Student: The target is a bacterial methylated-DNA--protein-cysteine methyltransferase.

Target sequence: MSELQQRLITTPIAQLRLVASPRALVGVYFPDHRAASPPSYPEAGAHAILDLAIAELNEYFAGTRRSFTIPLEPRGTEFQRLVWAALTEIEFAGTRSYGQLAAAIGRPRAVRAVGAANARNPLSLVVPCHRVIGNDGALTGYAGGLERKRWLLAHELAHRPDAMFQLGSGF

Starting nanobody, numbered sequentially: EVQLVESGGGLVQPGRSLTLSCAASGFTFSIDVMGWYRQAPGKQRELVAAISNGLTYYADSVKGRFTISRDNAKNSIYLQMNSLRPEDTALYYCAARTRGRDPKVYWGQGTQVTVSS

Predicted starting complex, target first:
């Protein structure tokens, strides 16, 4: 708690607030984050986790990084953490329905609860809740708003490493 | 089993339009992304346009001239190709990728577009 520090990073979609402990990334927040915003933390000086997170996010927005290696410590209930772990399995430029996500965690009837847990994801982008869509392909709520969700999905579609349908070719 | 069948190719004069169609059948699973690739003789296959969840992508060479769309009722995608140029001459392939943990990619057989005087 008292060990958490923050740093701001400018990206094409927002100025993001990154929150980390000495060992792991704890939060990635939009300036107008739909879920309850955490308090401000001291601005970091030298910080290995924040440096790594910034480098990887810059590469993500450049279209050259498709998965993250940053140590993560998402804080929440056991059920929330189960949902968030399943989100990390959704590949770059891939999507899942809420029903598919519920089935993947062995709780196929808990679709509404999965949606609620998805909406409370503390690690935007790095835990890819933006990759979850309605069963009919409709975009639904996102902590950063639907315009940013649309942007992220379009960005990933444009930078698919397998040219959408061929491994090893640029998209 | 998903099957993709392209149609609408042909010989056209520069500046004219064509509409390509791709009908998908045998879909017992969700499709995440559909799109059009093209391959000119001696060239690598290139992505022309893609559509996923209502979001579209276009190669720079076709932006403003080509439009991809999807008709869920007919389970089909289309490529409206306006202001065609000789450089657009190629074999055009429809492709689809399934949604899920182990995605599969399906390709059509292709439809030829030739733009010549």

Tutor: All structures and binding effects here are predicted rather than measured, and may be mistaken.

Student: Should the binder's V33A/V105I be considered a gain-of-binding mutant?

Tutor: No, predicted binding falls sharply. In the starting binder, Val33 rests against target Met164 and Phe165, and Val105 also meets Phe165. The mutant has no reliable placement. Disturbing this hydrophobic cluster may be the cause, but neither substitution can be singled out.

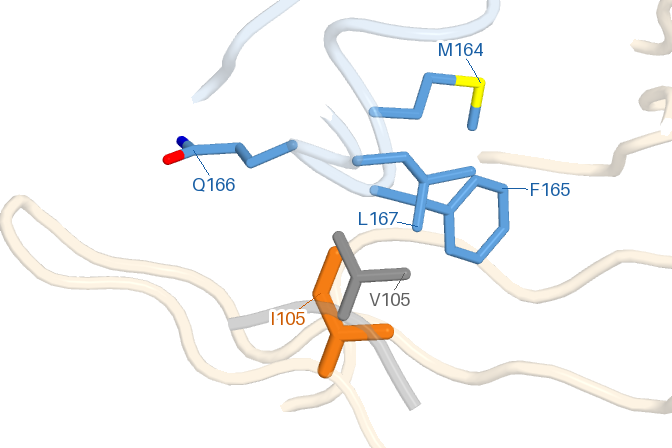
V105I beside target Phe165 and Leu167, with the old side chain gray, the new one orange and target residues blue. Each close-up shows one of several predicted models, with close polar atoms joined by dashes; a bond that most other predictions lack is treated as absent in the text.

Student: Would Y57M/R101Y lose grip on the target?

Tutor: No, its predicted grip tightens, making it the incumbent, the design we build on. In CDR3, Arg101 only grazes target Arg96, whereas Tyr101 lies against Arg96 and Ala104. In CDR2, Met57 keeps target Leu157 but loses Ala158. Binder Trp107 also gains a hydrogen bond to the target's Phe165 backbone. The new ring plausibly helps, though the substitutions arrive together.

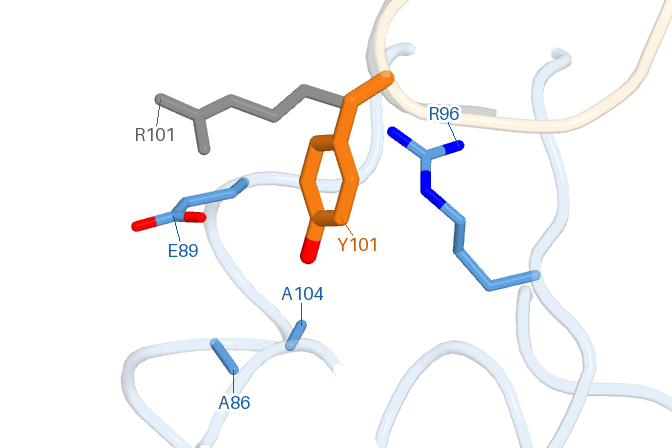
R101Y beside target Arg96 and Ala104.

Student: Does S52V/G100L make a better or a worse binder?

Tutor: Neither; predicted binding is comparable, and the incumbent stays. The binder sits differently: Val52 reaches target Ala154, Ala158 and Met164 besides serine's partner Leu157, while Leu100 meets target Leu153 and Ala154, away from glycine's place near Arg96. More hydrophobic contact need not mean improvement.

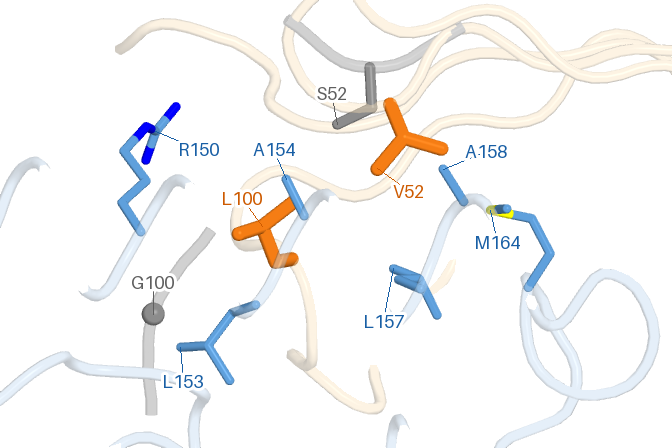
S52V/G100L beside target Leu153, Ala154 and Leu157, with the old binder laid onto the new pose.

Student: Is V33S/Y106I a gain-of-binding mutant?

Tutor: No, it is predicted to lose heavily, with no convincing bound arrangement. Binder Tyr106 has no lasting target contact, so suspicion falls on putting polar serine beside target Met164 and Phe165, although Tyr106 could support its own loop.

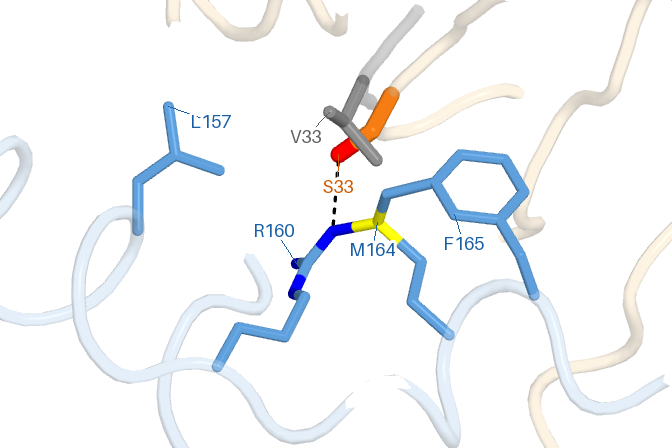
V33S beside target Met164 and Phe165.

Student: Would Y101R/V105I loosen the grip?

Tutor: Yes, greatly, and the prediction no longer settles on a pose. The mutant removes the ring lying on target Arg96 and Ala104 and enlarges binder Val105, which fits against target Phe165 and Leu167. V105I again accompanies a loss, but again has a partner.

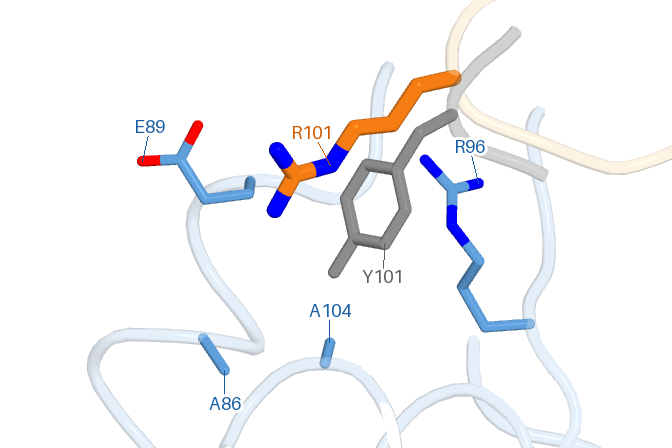
Y101R beside target Arg96 and Ala104.

Student: Is the binder better or worse with N53V?

Tutor: Much worse, as modelled, with no dependable placement. Asn53 in CDR2 only brushes target Thr95, Ile133, Gly137 and Leu139, so contacts hardly explain this. Its polarity or backbone preferences may matter.

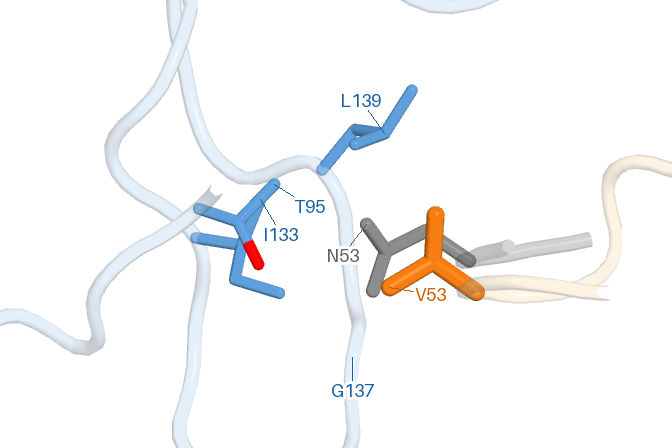
N53V beside target Thr95 and Ile133.

Student: Does Y101D/P103N gain binding?

Tutor: No, computed binding drops steeply, leaving the pose uncertain. The binder gives up both the tyrosine against target Arg96 and Ala104 and the proline against target Leu167. Small polar replacements probably cover these surfaces poorly, and losing proline may slacken CDR3.

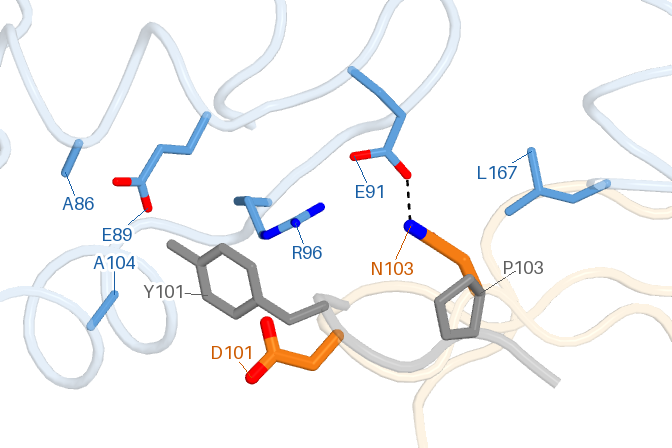
Y101D/P103N beside target Arg96, Ala104 and Leu167.

Student: If L55F/Y106W were made, would it lose grip?

Tutor: Yes, its expected grip is far looser, and no clear pose emerges. Leu55 in CDR2 nestles against Arg150, Leu153 and Ala154 on a target helix, where phenylalanine may be too bulky. An indirect effect of Y106W is also possible.

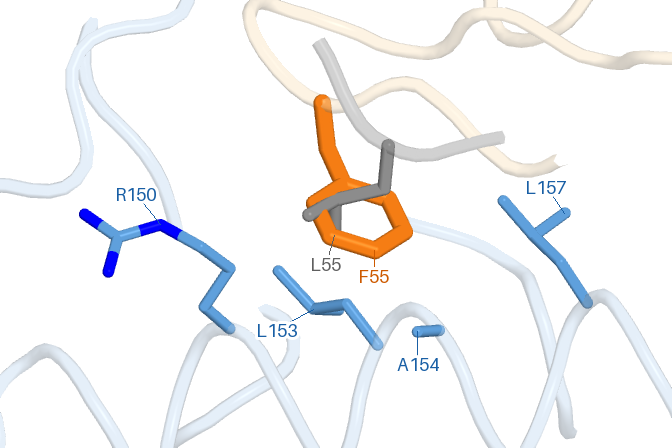
L55F beside target Arg150, Leu153 and Ala154.

Student: Does L55V turn this into a better or a worse binder?

Tutor: A better one by prediction, and the new incumbent. Val55 keeps leucine's contacts with target Arg150, Leu153 and Ala154. Binder Ala50 now reaches target Leu157, although binder Trp107 loses its hydrogen bond. The shorter side chain may let CDR2 settle more snugly against the helix.

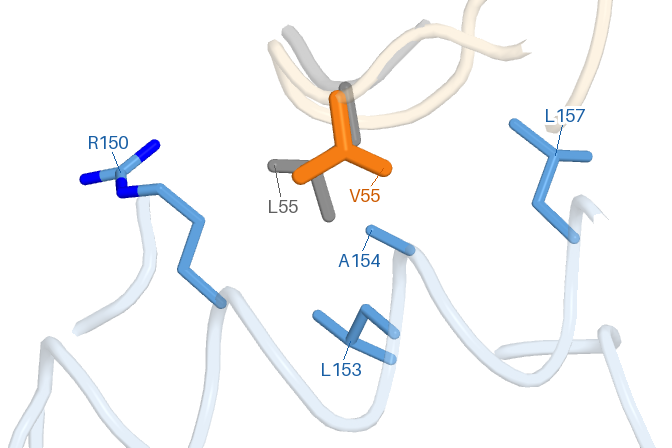
L55V beside target Arg150, Leu153, Ala154 and Leu157.

Student: Should V55F count as a gain of binding?

Tutor: No, as a large predicted loss, without a trustworthy pose. Here phenylalanine is the only substitution, supporting the inference that this helix surface suits valine, tolerates leucine and lacks room for a ring.

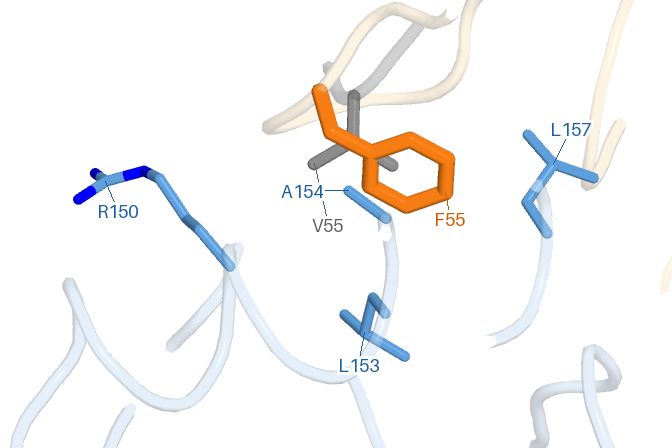
V55F beside target Arg150, Leu153 and Ala154.

Student: Would N53H/T56R weaken the grip?

Tutor: Yes, the modelled grip weakens greatly. His53 gains a hydrogen bond to target Thr95 and packing against Ile133, while Arg56 loses threonine's faint touch on target Leu157. Elsewhere, binder Leu47 leaves target Arg160, binder Arg97 leaves Phe165, and binder Arg99 loses its hydrogen bond to Thr95. Those losses seem to outweigh the local gain.

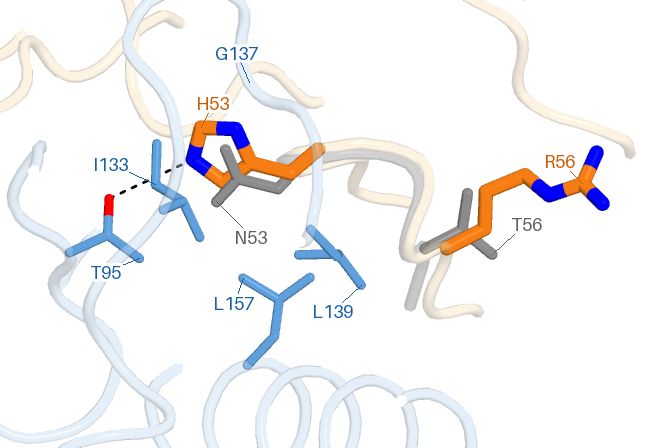
N53H/T56R beside target Thr95, Ile133 and Leu157.

Student: Is S52V alone better or worse?

Tutor: Far worse in the prediction, which cannot place it reliably. Binder Ser52 merely skims target Leu157, so lost contact explains little. Valine may not fit this binding arrangement; its earlier neutral result comes with G100L, Leu55 and a different pose.

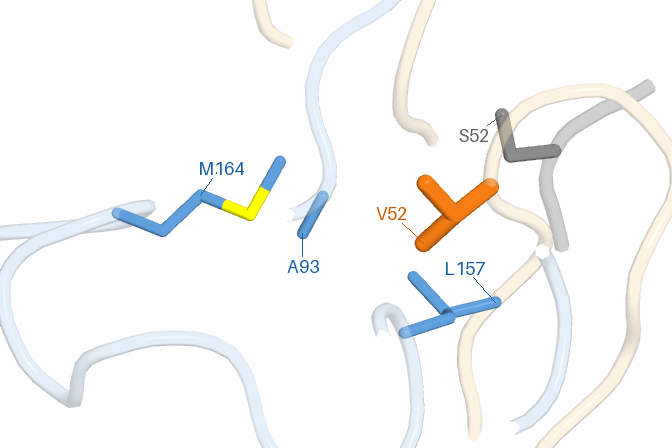
S52V beside target Leu157 and Met164, with the mutant laid onto the earlier design's pose.

Student: Should M57Y/Y101W be considered a gain-of-binding mutant?

Tutor: Yes, it gains predicted binding and becomes the incumbent. The restored Tyr57 touches target Leu157 and Ala158, as Met57 does by this stage. Trp101 keeps target Arg96 and Ala104, gives up Gln100 and adds Glu89, Ile90 and Leu101. Its broader ring plausibly fills that patch better, though Tyr57 may contribute.

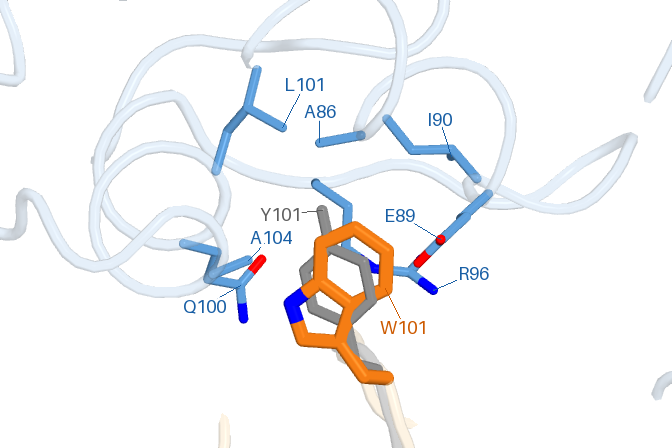
Y101W beside target Glu89, Ile90, Arg96, Leu101 and Ala104.

Student: Would N53W/W101D lose grip?

Tutor: Yes, a great deal, as computed. Asp101 forms a salt bridge with target Arg96 but sacrifices tryptophan's broad packing. Trp53 touches target Ile133, Asp136 and Gly137 but lacks the hydrogen bond to Thr95 that the incumbent's Asn53 now makes. Either loss could be responsible.

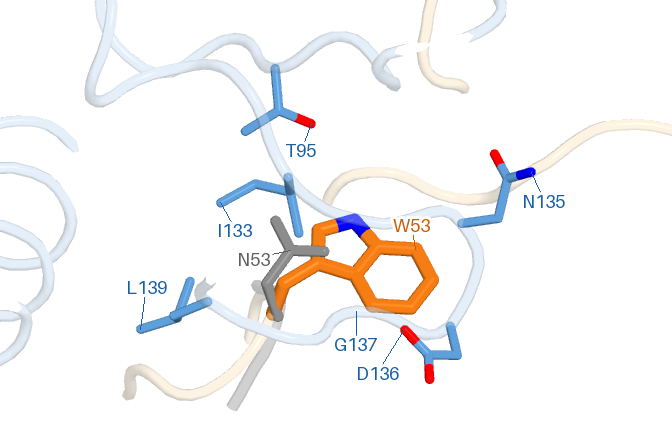
N53W beside target Thr95, Ile133, Asp136 and Gly137.

Student: Does Y57F/P103A leave the binder better or worse?

Tutor: Much worse, the prediction says. Phe57 still meets target Leu157 and Ala158, and Ala103 loses only a glancing contact with target Leu167. However, binder Val55 loses target Arg150, binder Trp101 loses Ile90 while gaining Gln100, and binder Arg97 loses its hydrogen bond to the Met164 backbone. The hydroxyl or the rigid proline may help position the loops.

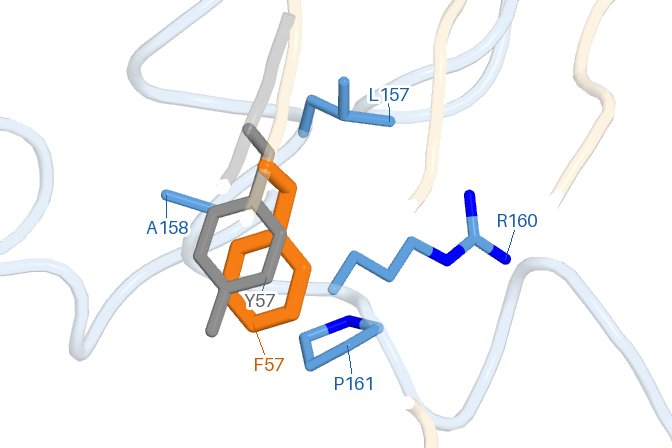
Y57F beside target Leu157 and Ala158.

Student: Is D32H a gain-of-binding substitution?

Tutor: No, it brings a large predicted loss and no credible pose. Asp32 in CDR1 hydrogen-bonds to both the backbone and side chain of target Thr95. Histidine would remove a like-charge pairing with target Glu91, but probably cannot reproduce the compact carboxylate's bonds.

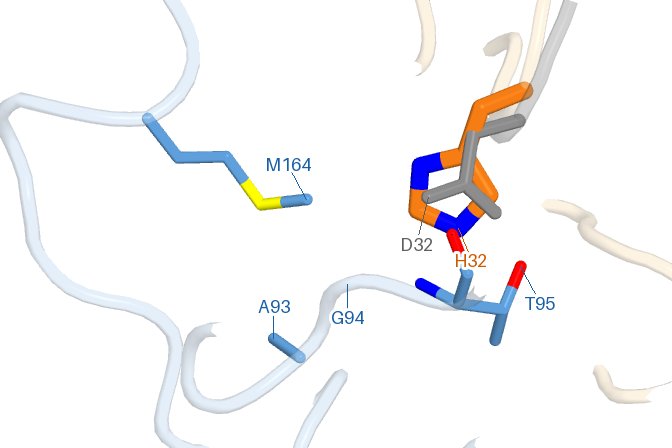
D32H beside target Gly94 and Thr95, with the mutant laid onto the earlier design's pose.

Student: If G100D/W101R were made, would its grip loosen?

Tutor: Yes, its predicted grip loosens severely. Asp100 preserves glycine's backbone hydrogen bond to target Arg96, but Arg101 scarcely reaches that residue and loses tryptophan's other partners. Binder Val105 also leaves target Leu167. Lost aromatic packing is a likely cause, though G100D may share the blame.

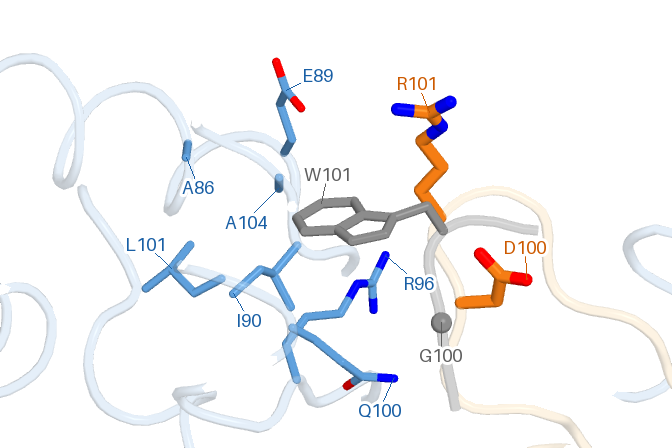
G100D/W101R beside target Glu89, Ile90, Arg96 and Ala104.

Student: Which design is best overall?

Tutor: The incumbent from M57Y/Y101W, predicted to bind far better than the start. With position 57 back to tyrosine, its net change is L55V/R101W.

Final sequence: EVQLVESGGGLVQPGRSLTLSCAASGFTFSIDVMGWYRQAPGKQRELVAAISNGVTYYADSVKGRFTISRDNAKNSIYLQMNSLRPEDTALYYCAARTRGWDPKVYWGQGTQVTVSS

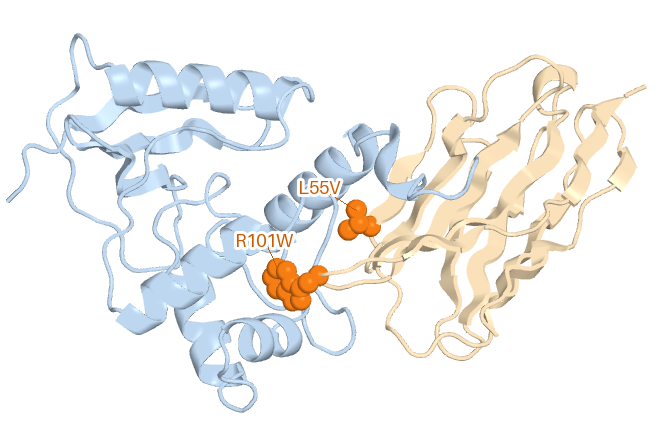
The final complex, with the target pale blue, the binder pale orange and the changed side chains, Val55 and Trp101, as orange spheres.

Student: What does this target want from a binder?

Tutor: The predictions favor hydrophobic cover alongside a polar anchor. Binder position 101 suits a large aromatic, with tryptophan spanning target Ile90, Arg96, Leu101 and Ala104. The target helix from Arg150 to Ala158 suits compact Val55 together with Tyr57. Target Phe165 is surrounded by binder Val33, Tyr37, Ala95, Arg97 and Val105. For the anchor, binder Asp32, Asn53 and Arg99 hydrogen-bond to target Thr95, while binder Arg97 forms a salt bridge with target Glu91.

The clearest things to avoid in the binder are phenylalanine at 55, histidine at 32 and valine alone at 52 or 53. Less certainly, since the evidence comes from paired substitutions, the predictions also disfavor charge at 101, smaller residues at 33, rings at 53, isoleucine at 105 and replacing Pro103.